Designing a minibinder against a dUTP diphosphatase

The binder covered an exposed strand and its neighboring loops on dUTP diphosphatase from Succinivibrionaceae, a surface mixing charged and hydrophobic side chains. The structures and binding effects described here were computed, so however believable, they remain unmeasured predictions.

Target sequence: MKVKPLVKDFISPEYKTESAGGMDIYFQEDVTLVAGKDNVVNLGFAAEVPAGHVALLLPRSGAGIKGIGLRNTVGVIDSDYRGEWIAHIVIDEQGDNFAGREIVFKRGERAIQSLIVPVAVETIEIVDELSETARGAGGFGSTK

Starting binder, 81 residues: GEYIDDAFLRRLIRRARRRGLDAAGLRRLMLRAMRRFGIKEMDVFERGGRHWARTVDDDAEVRFPITDETARAVRRALRAR

In silico complex, binder last:
Amino acid sequence: MKVKPLVKDFISPEYKTESAGGMDIYFQEDVTLVAGKDNVVNLGFAAEVPAGHVALLLPRSGAGIKGIGLRNTVGVIDSDYRGEWIAHIVIDEQGDNFAGREIVFKRGERAIQSLIVPVAVETIEIVDELSETARGAGGFGSTK
Amino acid sequence: GEYIDDAFLRRLIRRARRRGLDAAGLRRLMLRAMRRFGIKEMDVFERGGRHWARTVDDDAEVRFPITDETARAVRRALRAR
Repeated sequence: MKVKPLVKDFISPEYKTESAGGMDIYFQEDVTLVAGKDNVVNLGFAAEVPAGHVALLLPRSGAGIKGIGLRNTVGVIDSDYRGEWIAHIVIDEQGDNFAGREIVFKRGERAIQSLIVPVAVETIEIVDELSETARGAGGFGSTK
Repeated sequence: GEYIDDAFLRRLIRRARRRGLDAAGLRRLMLRAMRRFGIKEMDVFERGGRHWARTVDDDAEVRFPITDETARAVRRALRAR
């Protein structure tokens, strides 16, 4: 993926392992996240997401324990977007004990990852009936 | 859930009192909890007329408000060596 730095001394996103599904996105400067606010964080780059794909922004594994989430749950970045990548980070979405919490990340630390995911664009067809399947109307683990 | 906050510290202090532990005993319980959560540093500080705890792990620094009672007990425990 082509990445255009928008800051000096840019720290590039990286896949930590060959089997990693997501790339870590590093903070380009010190960030203090405050509970009860929409913490708007510029990630310091623009990128060319490949055609037929989207980029998803997600918290890293374990960030949820500190109460970190995204305001829109998952960021979706379309393949024609050329603006700076921005994360809307929130704390204390669900916890009674998160009030007043602050979380500090230094430059070079991370709380966000991104996945580049192929997507299908479908024509939406409104119908009265759906085809039958073994699952039918079941969900939440109704098939193995 | 399983995170060090004011409520967690208050429960730990109450447990120490029920067991008849002194400040050094509370310190031992705190160090055990820090190890369980991967916390490398813990402090108490004052800012804006409020007491705060600070925890540091490999990923971040976390700051949260604490009560005056929690701050007194934790400060005594951190000084007990």

The binder's third strand paired with the target strand running from E102 to F105. Each round made substitutions in the template, the best design so far, and was compared with it. Residues belong to the binder unless assigned to the target.

Round 1 tried R47Q in the first strand, where the arginine formed a salt bridge with target E102. The substitution was predicted to weaken binding. Glutamine found no lasting partner and Y3 left target R101, suggesting that the charge pair helped secure this edge.

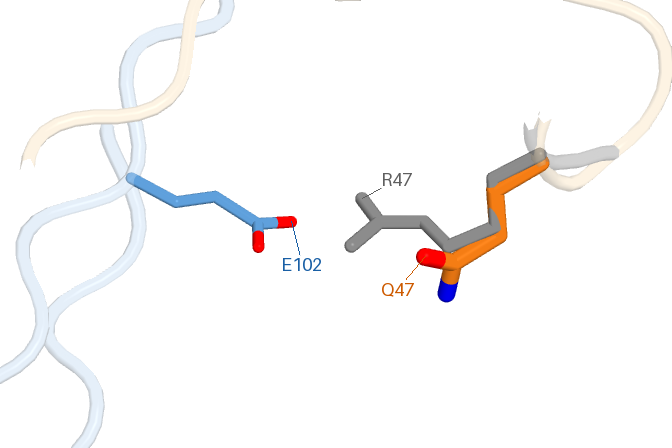
R47Q near target E102, with the old side chain gray, the new one orange and target residues blue. The close-ups each come from a single predicted structure, whose polar contacts are dashed; the text counts only contacts that most of the models share.

Round 2 combined D57H+E61R. D57, in the second strand, paired with target K66, while E61, in the third, made backbone hydrogen bonds with target V104. The design ranked better and became the template. The binder repositioned, with H57 against target G64. R61 kept the strand pairing, added a hydrogen bond to the backbone of target V104 and reached past target K106 to a salt bridge with target E109. These gains may have outweighed the nearby positive lysine, though neither substitution was tested alone.

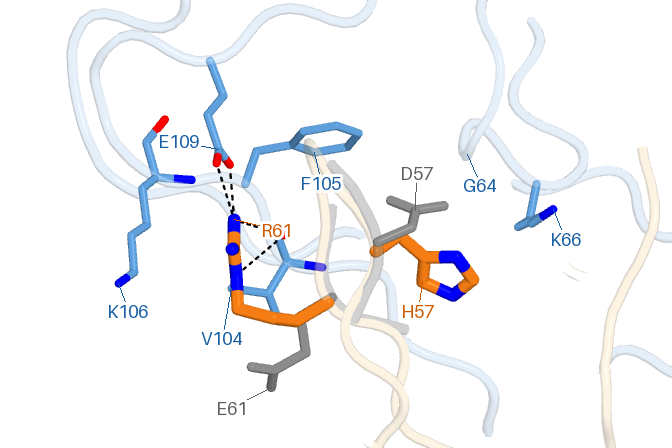
D57H+E61R with target G64, K66, V104, K106 and E109.

In round 3, D5K+H57Q replaced a loop aspartate hydrogen-bonded to target N97 and the histidine touching target G64. This was a far poorer predicted binder. Neither new residue held a contact, and the binder moved, losing packing against target R101, I103 and F105. Either substitution could have been responsible.

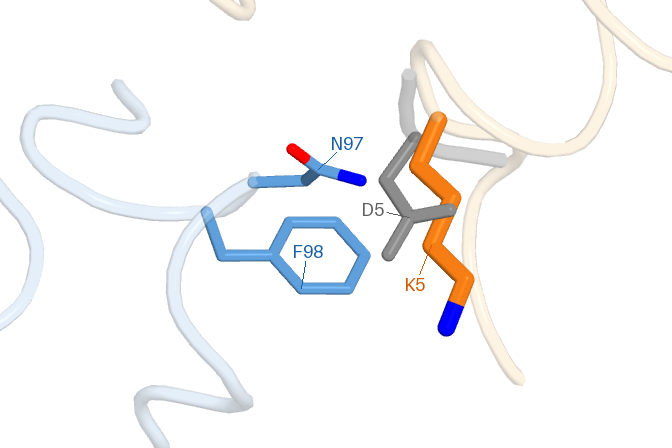
D5K near target N97 and F98.

Round 4 tested W52E+F64I. W52, in the second strand, rested against target E102, and F64, in the third, grazed target G100 and R101. The pair was predicted to diminish binding sharply. E52 lost the contact and I64 only brushed target R101. An acid near target E102 may have been repelled, and removing two aromatic rings may have loosened the binder's own packing.

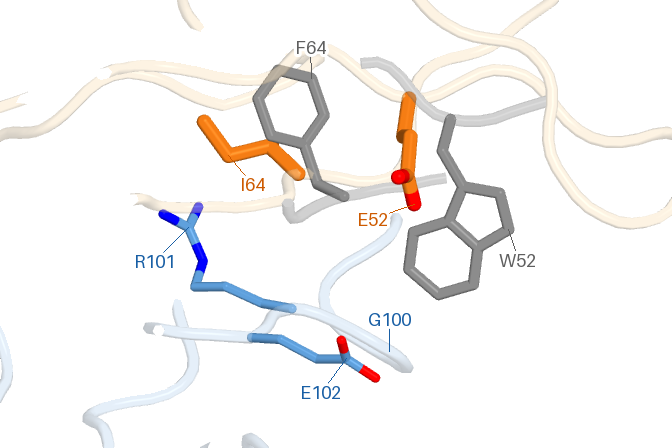
W52E+F64I with target G100, R101 and E102.

Round 5 made R63Y in the third strand, where arginine had both backbone hydrogen bonds and a salt bridge to target E102. It was predicted to strengthen binding and was carried forward. Tyrosine kept the backbone bonds and lay against target V104, while W52 met target G100, and H57 and A60 met target K66. Covering the hydrophobic valine was probably worth more than a second salt bridge to the glutamate.

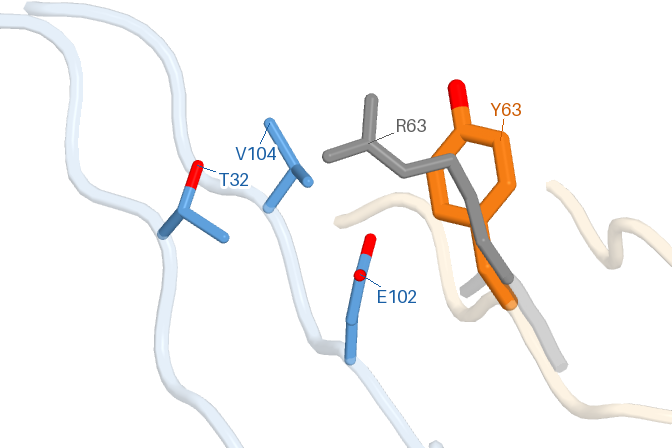
R63Y with target T32, E102 and V104.

Round 6 introduced A60I at a third-strand alanine nestled against target K66 and F105. The design ranked far worse. Isoleucine touched the same residues and H57 gained a hydrogen bond to target K66, but I4, W52 and D59 lost contacts with target R101, G100 and R60, respectively. The branched side chain was probably too bulky for the space.

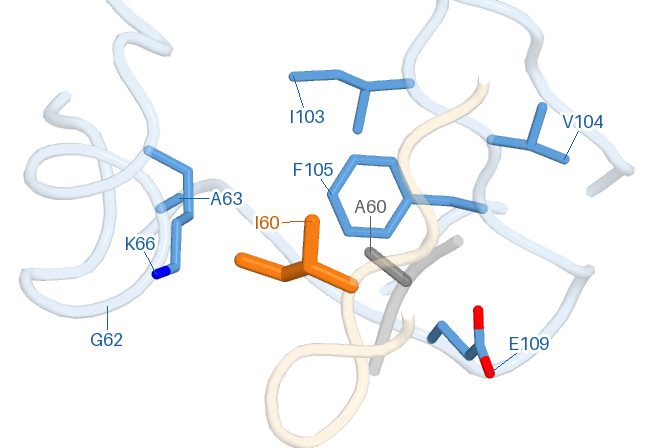
A60I among target K66, I103 and F105.

In round 7, D59N+A60L changed that alanine together with a loop aspartate that bridged target R60 and K66. Binding was predicted to weaken greatly. N59 merely skimmed target E109, and although L60 kept alanine's partners, contacts with target G100, R101 and I103 disappeared. Crowding again seemed likely, but the lost charge may also have mattered.

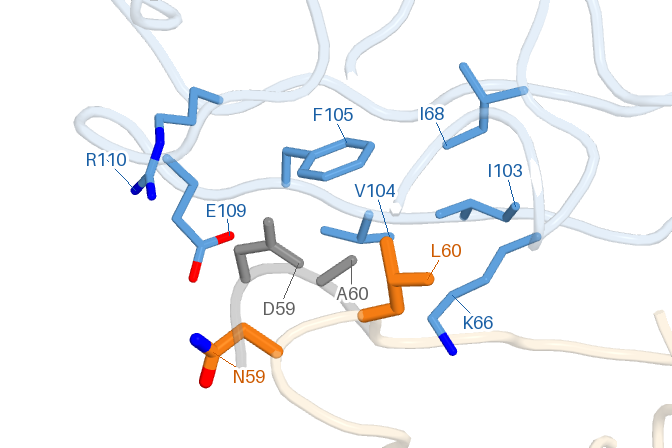
D59N+A60L with target K66, F105 and E109.

Round 8 tried H57D, reverting a histidine that now leaned on target K66. The design ranked about the same, and the template stayed. Aspartate restored the salt bridge to that lysine, while F64 and P65 lost contact with target R101 and A99. Either packing or charge pairing apparently served here.

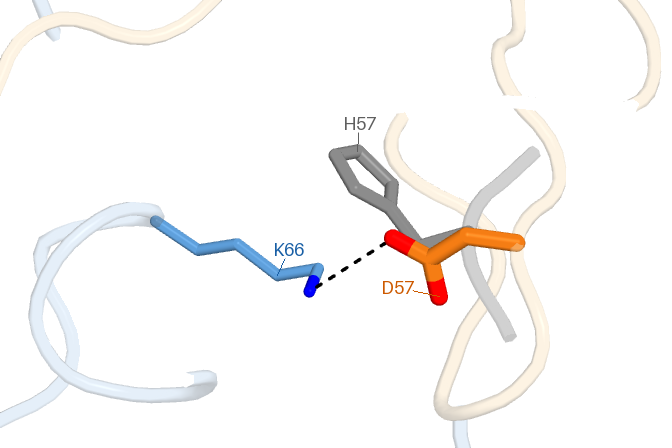
H57D beside target K66.

Round 9 paired R61L+Y63R, replacing the arginine that reached target K106 and E109 and the tyrosine covering target V104. The result was a much poorer predicted binder. Both backbone pairings survived, L61 touched target V104, and R63 regained its salt bridge to target E102. These contacts apparently could not replace those lost, consistent with round 5.

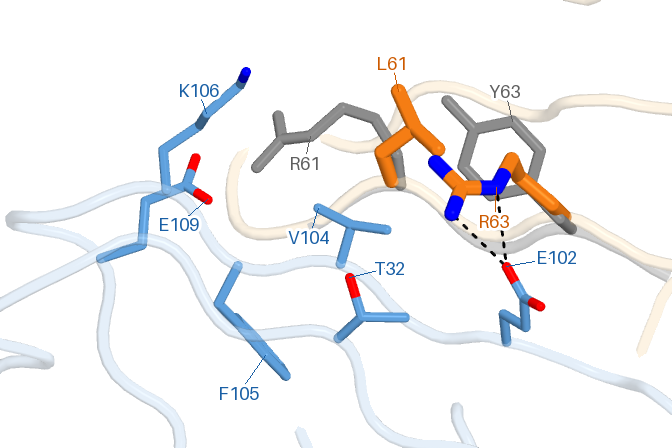
R61L+Y63R with target E102, V104, K106 and E109.

Round 10 tested F64Q, at a ring that lay against target R101 in this template. It was predicted to diminish binding. Glutamine hydrogen-bonded to that arginine, but I4 lost its backbone bond to it and P65 left target A99. The ring may have supported neighboring contacts better than a flexible amide could.

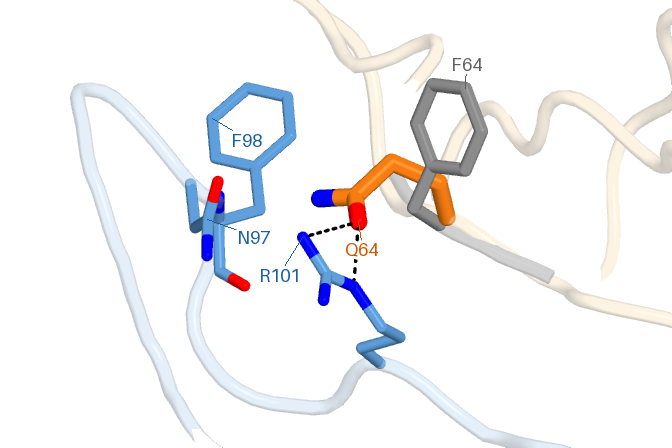
F64Q with target N97, F98 and R101.

In round 11, R61E+V62I changed the arginine paired with target E109 and the adjacent valine, which sat against target R101 and I103. Predicted binding was essentially unchanged, so the template was kept. E61 retained only its backbone pairing, D59 lost its bridge to target R60, and I62 added contact with target K66. The extra packing may have offset the losses, or glutamate may have suited the nearby target K106. Either way, R61 was not indispensable.

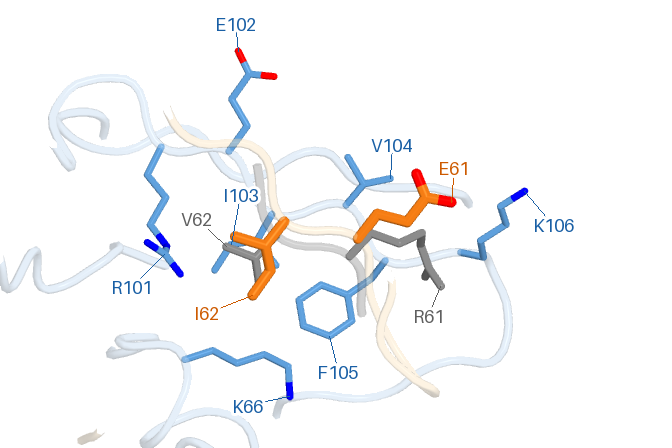
R61E+V62I with target K66, R101, I103, V104 and K106.

Round 12 combined D5N+A24R. D5 now only brushed target R101, and A24, in the second helix, had no persistent target contact. The pair was predicted to boost binding and became the template. N5 lightly touched target D96, N97 and R101, while R24 stayed clear of the interface. The contacts did not explain the gain or show which substitution produced it.

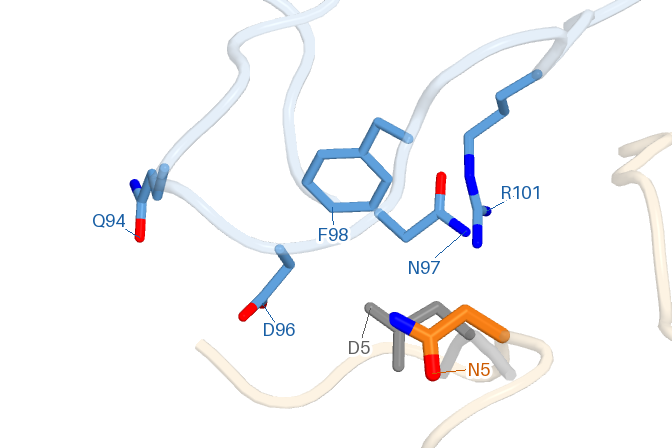
D5N near target D96, N97 and R101.

Round 13 made F37N in the second helix, where phenylalanine just reached target G64. The design ranked worse. Asparagine made no stable contact with the target, but so small a loss explained little. The ring may have mattered more to the binder's own fold.

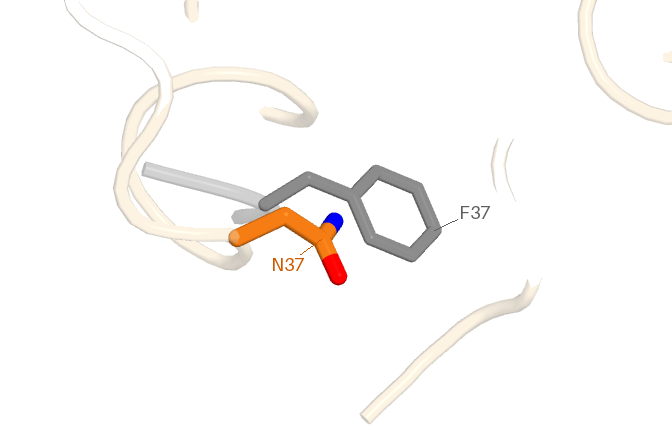
F37N, with no target residue close enough to be drawn.

Round 14 tried M42L+F64Q. M42, in the first strand, had no regular target partner, and F64 grazed target R101. This was a poorer predicted binder. L42 also stayed out of contact, while Q64 touched target F98 and hydrogen-bonded to target R101 and the backbone of target A99. As in round 10, polar contacts seemed not to replace the ring, although M42L may have contributed.

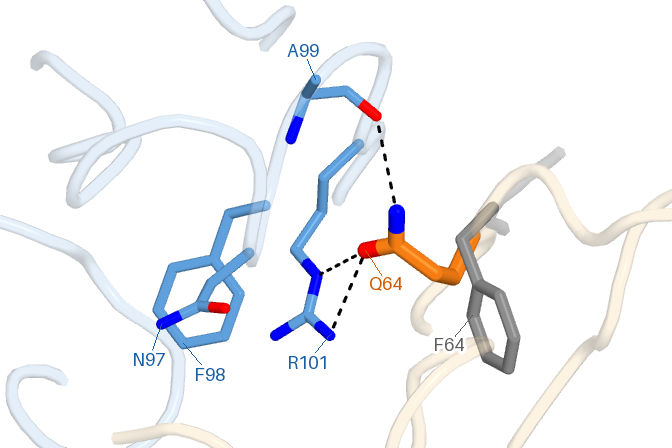
F64Q with target F98, A99 and R101.

In round 15, N5D+F64Q replaced two residues that lightly touched the target's loop, N5 at D96, N97 and R101, and F64 at R101. Binding was predicted to weaken. Both new residues hydrogen-bonded to target N97, Q64 also bonded to target R101, and Y3 gained bonds to the target backbone, but I4 lost its own. Losing the ring was again a plausible cause, though the reversion could have shared the blame.

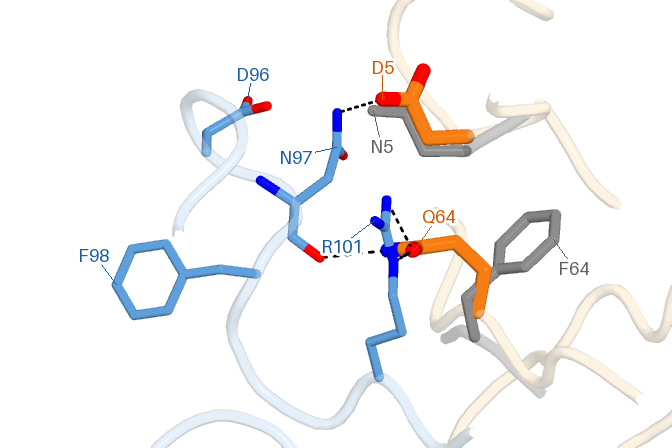
N5D+F64Q with target D96, N97, F98 and R101.

Round 16 tested R61Q+F64L, removing the arginine's contacts with target K106 and E109 and the ring bordering target R101. The design ranked far worse. Q61 kept only the backbone pairing with target V104, and L64 still grazed target R101. The lost salt bridge, the lost ring or both could have been the cause.

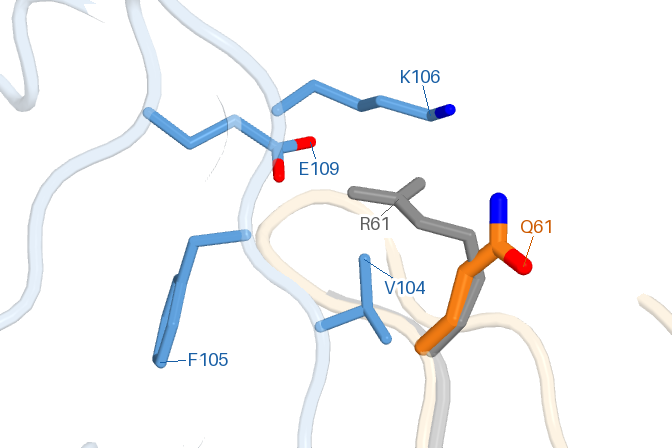
R61Q with target V104, F105, K106 and E109.

The best design came from round 12 and carried D5N+A24R+D57H+E61R+R63Y. It ranked far better than the starting binder, and its interface was predicted with confidence.

Final binder: GEYINDAFLRRLIRRARRRGLDARGLRRLMLRAMRRFGIKEMDVFERGGRHWARTVHDDARVYFPITDETARAVRRALRAR

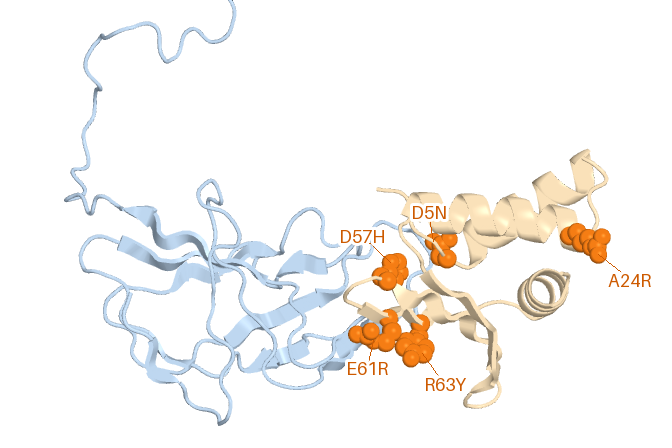
The final complex, with the target pale blue, the binder pale orange and side chains that differ from the start as orange spheres.

The predictions favored a binder strand paired through positions 61 and 63 with the backbone of target V104 and E102. Around it, they favored tyrosine at 63 over target V104, a hydrophobic residue at 62 against target I103, a small alanine at 60 beside target F105, and arginine at 47 for target E102. Arginine at 61 reached target E109, although glutamate was tolerated alongside I62, and position 57 accepted histidine or aspartate. The predictions argued against bulk at 60 and against polar replacements for F37 and F64, even when these added hydrogen bonds, as Q64 did. W52 and D59 also looked worth keeping, though each was changed only as part of a pair.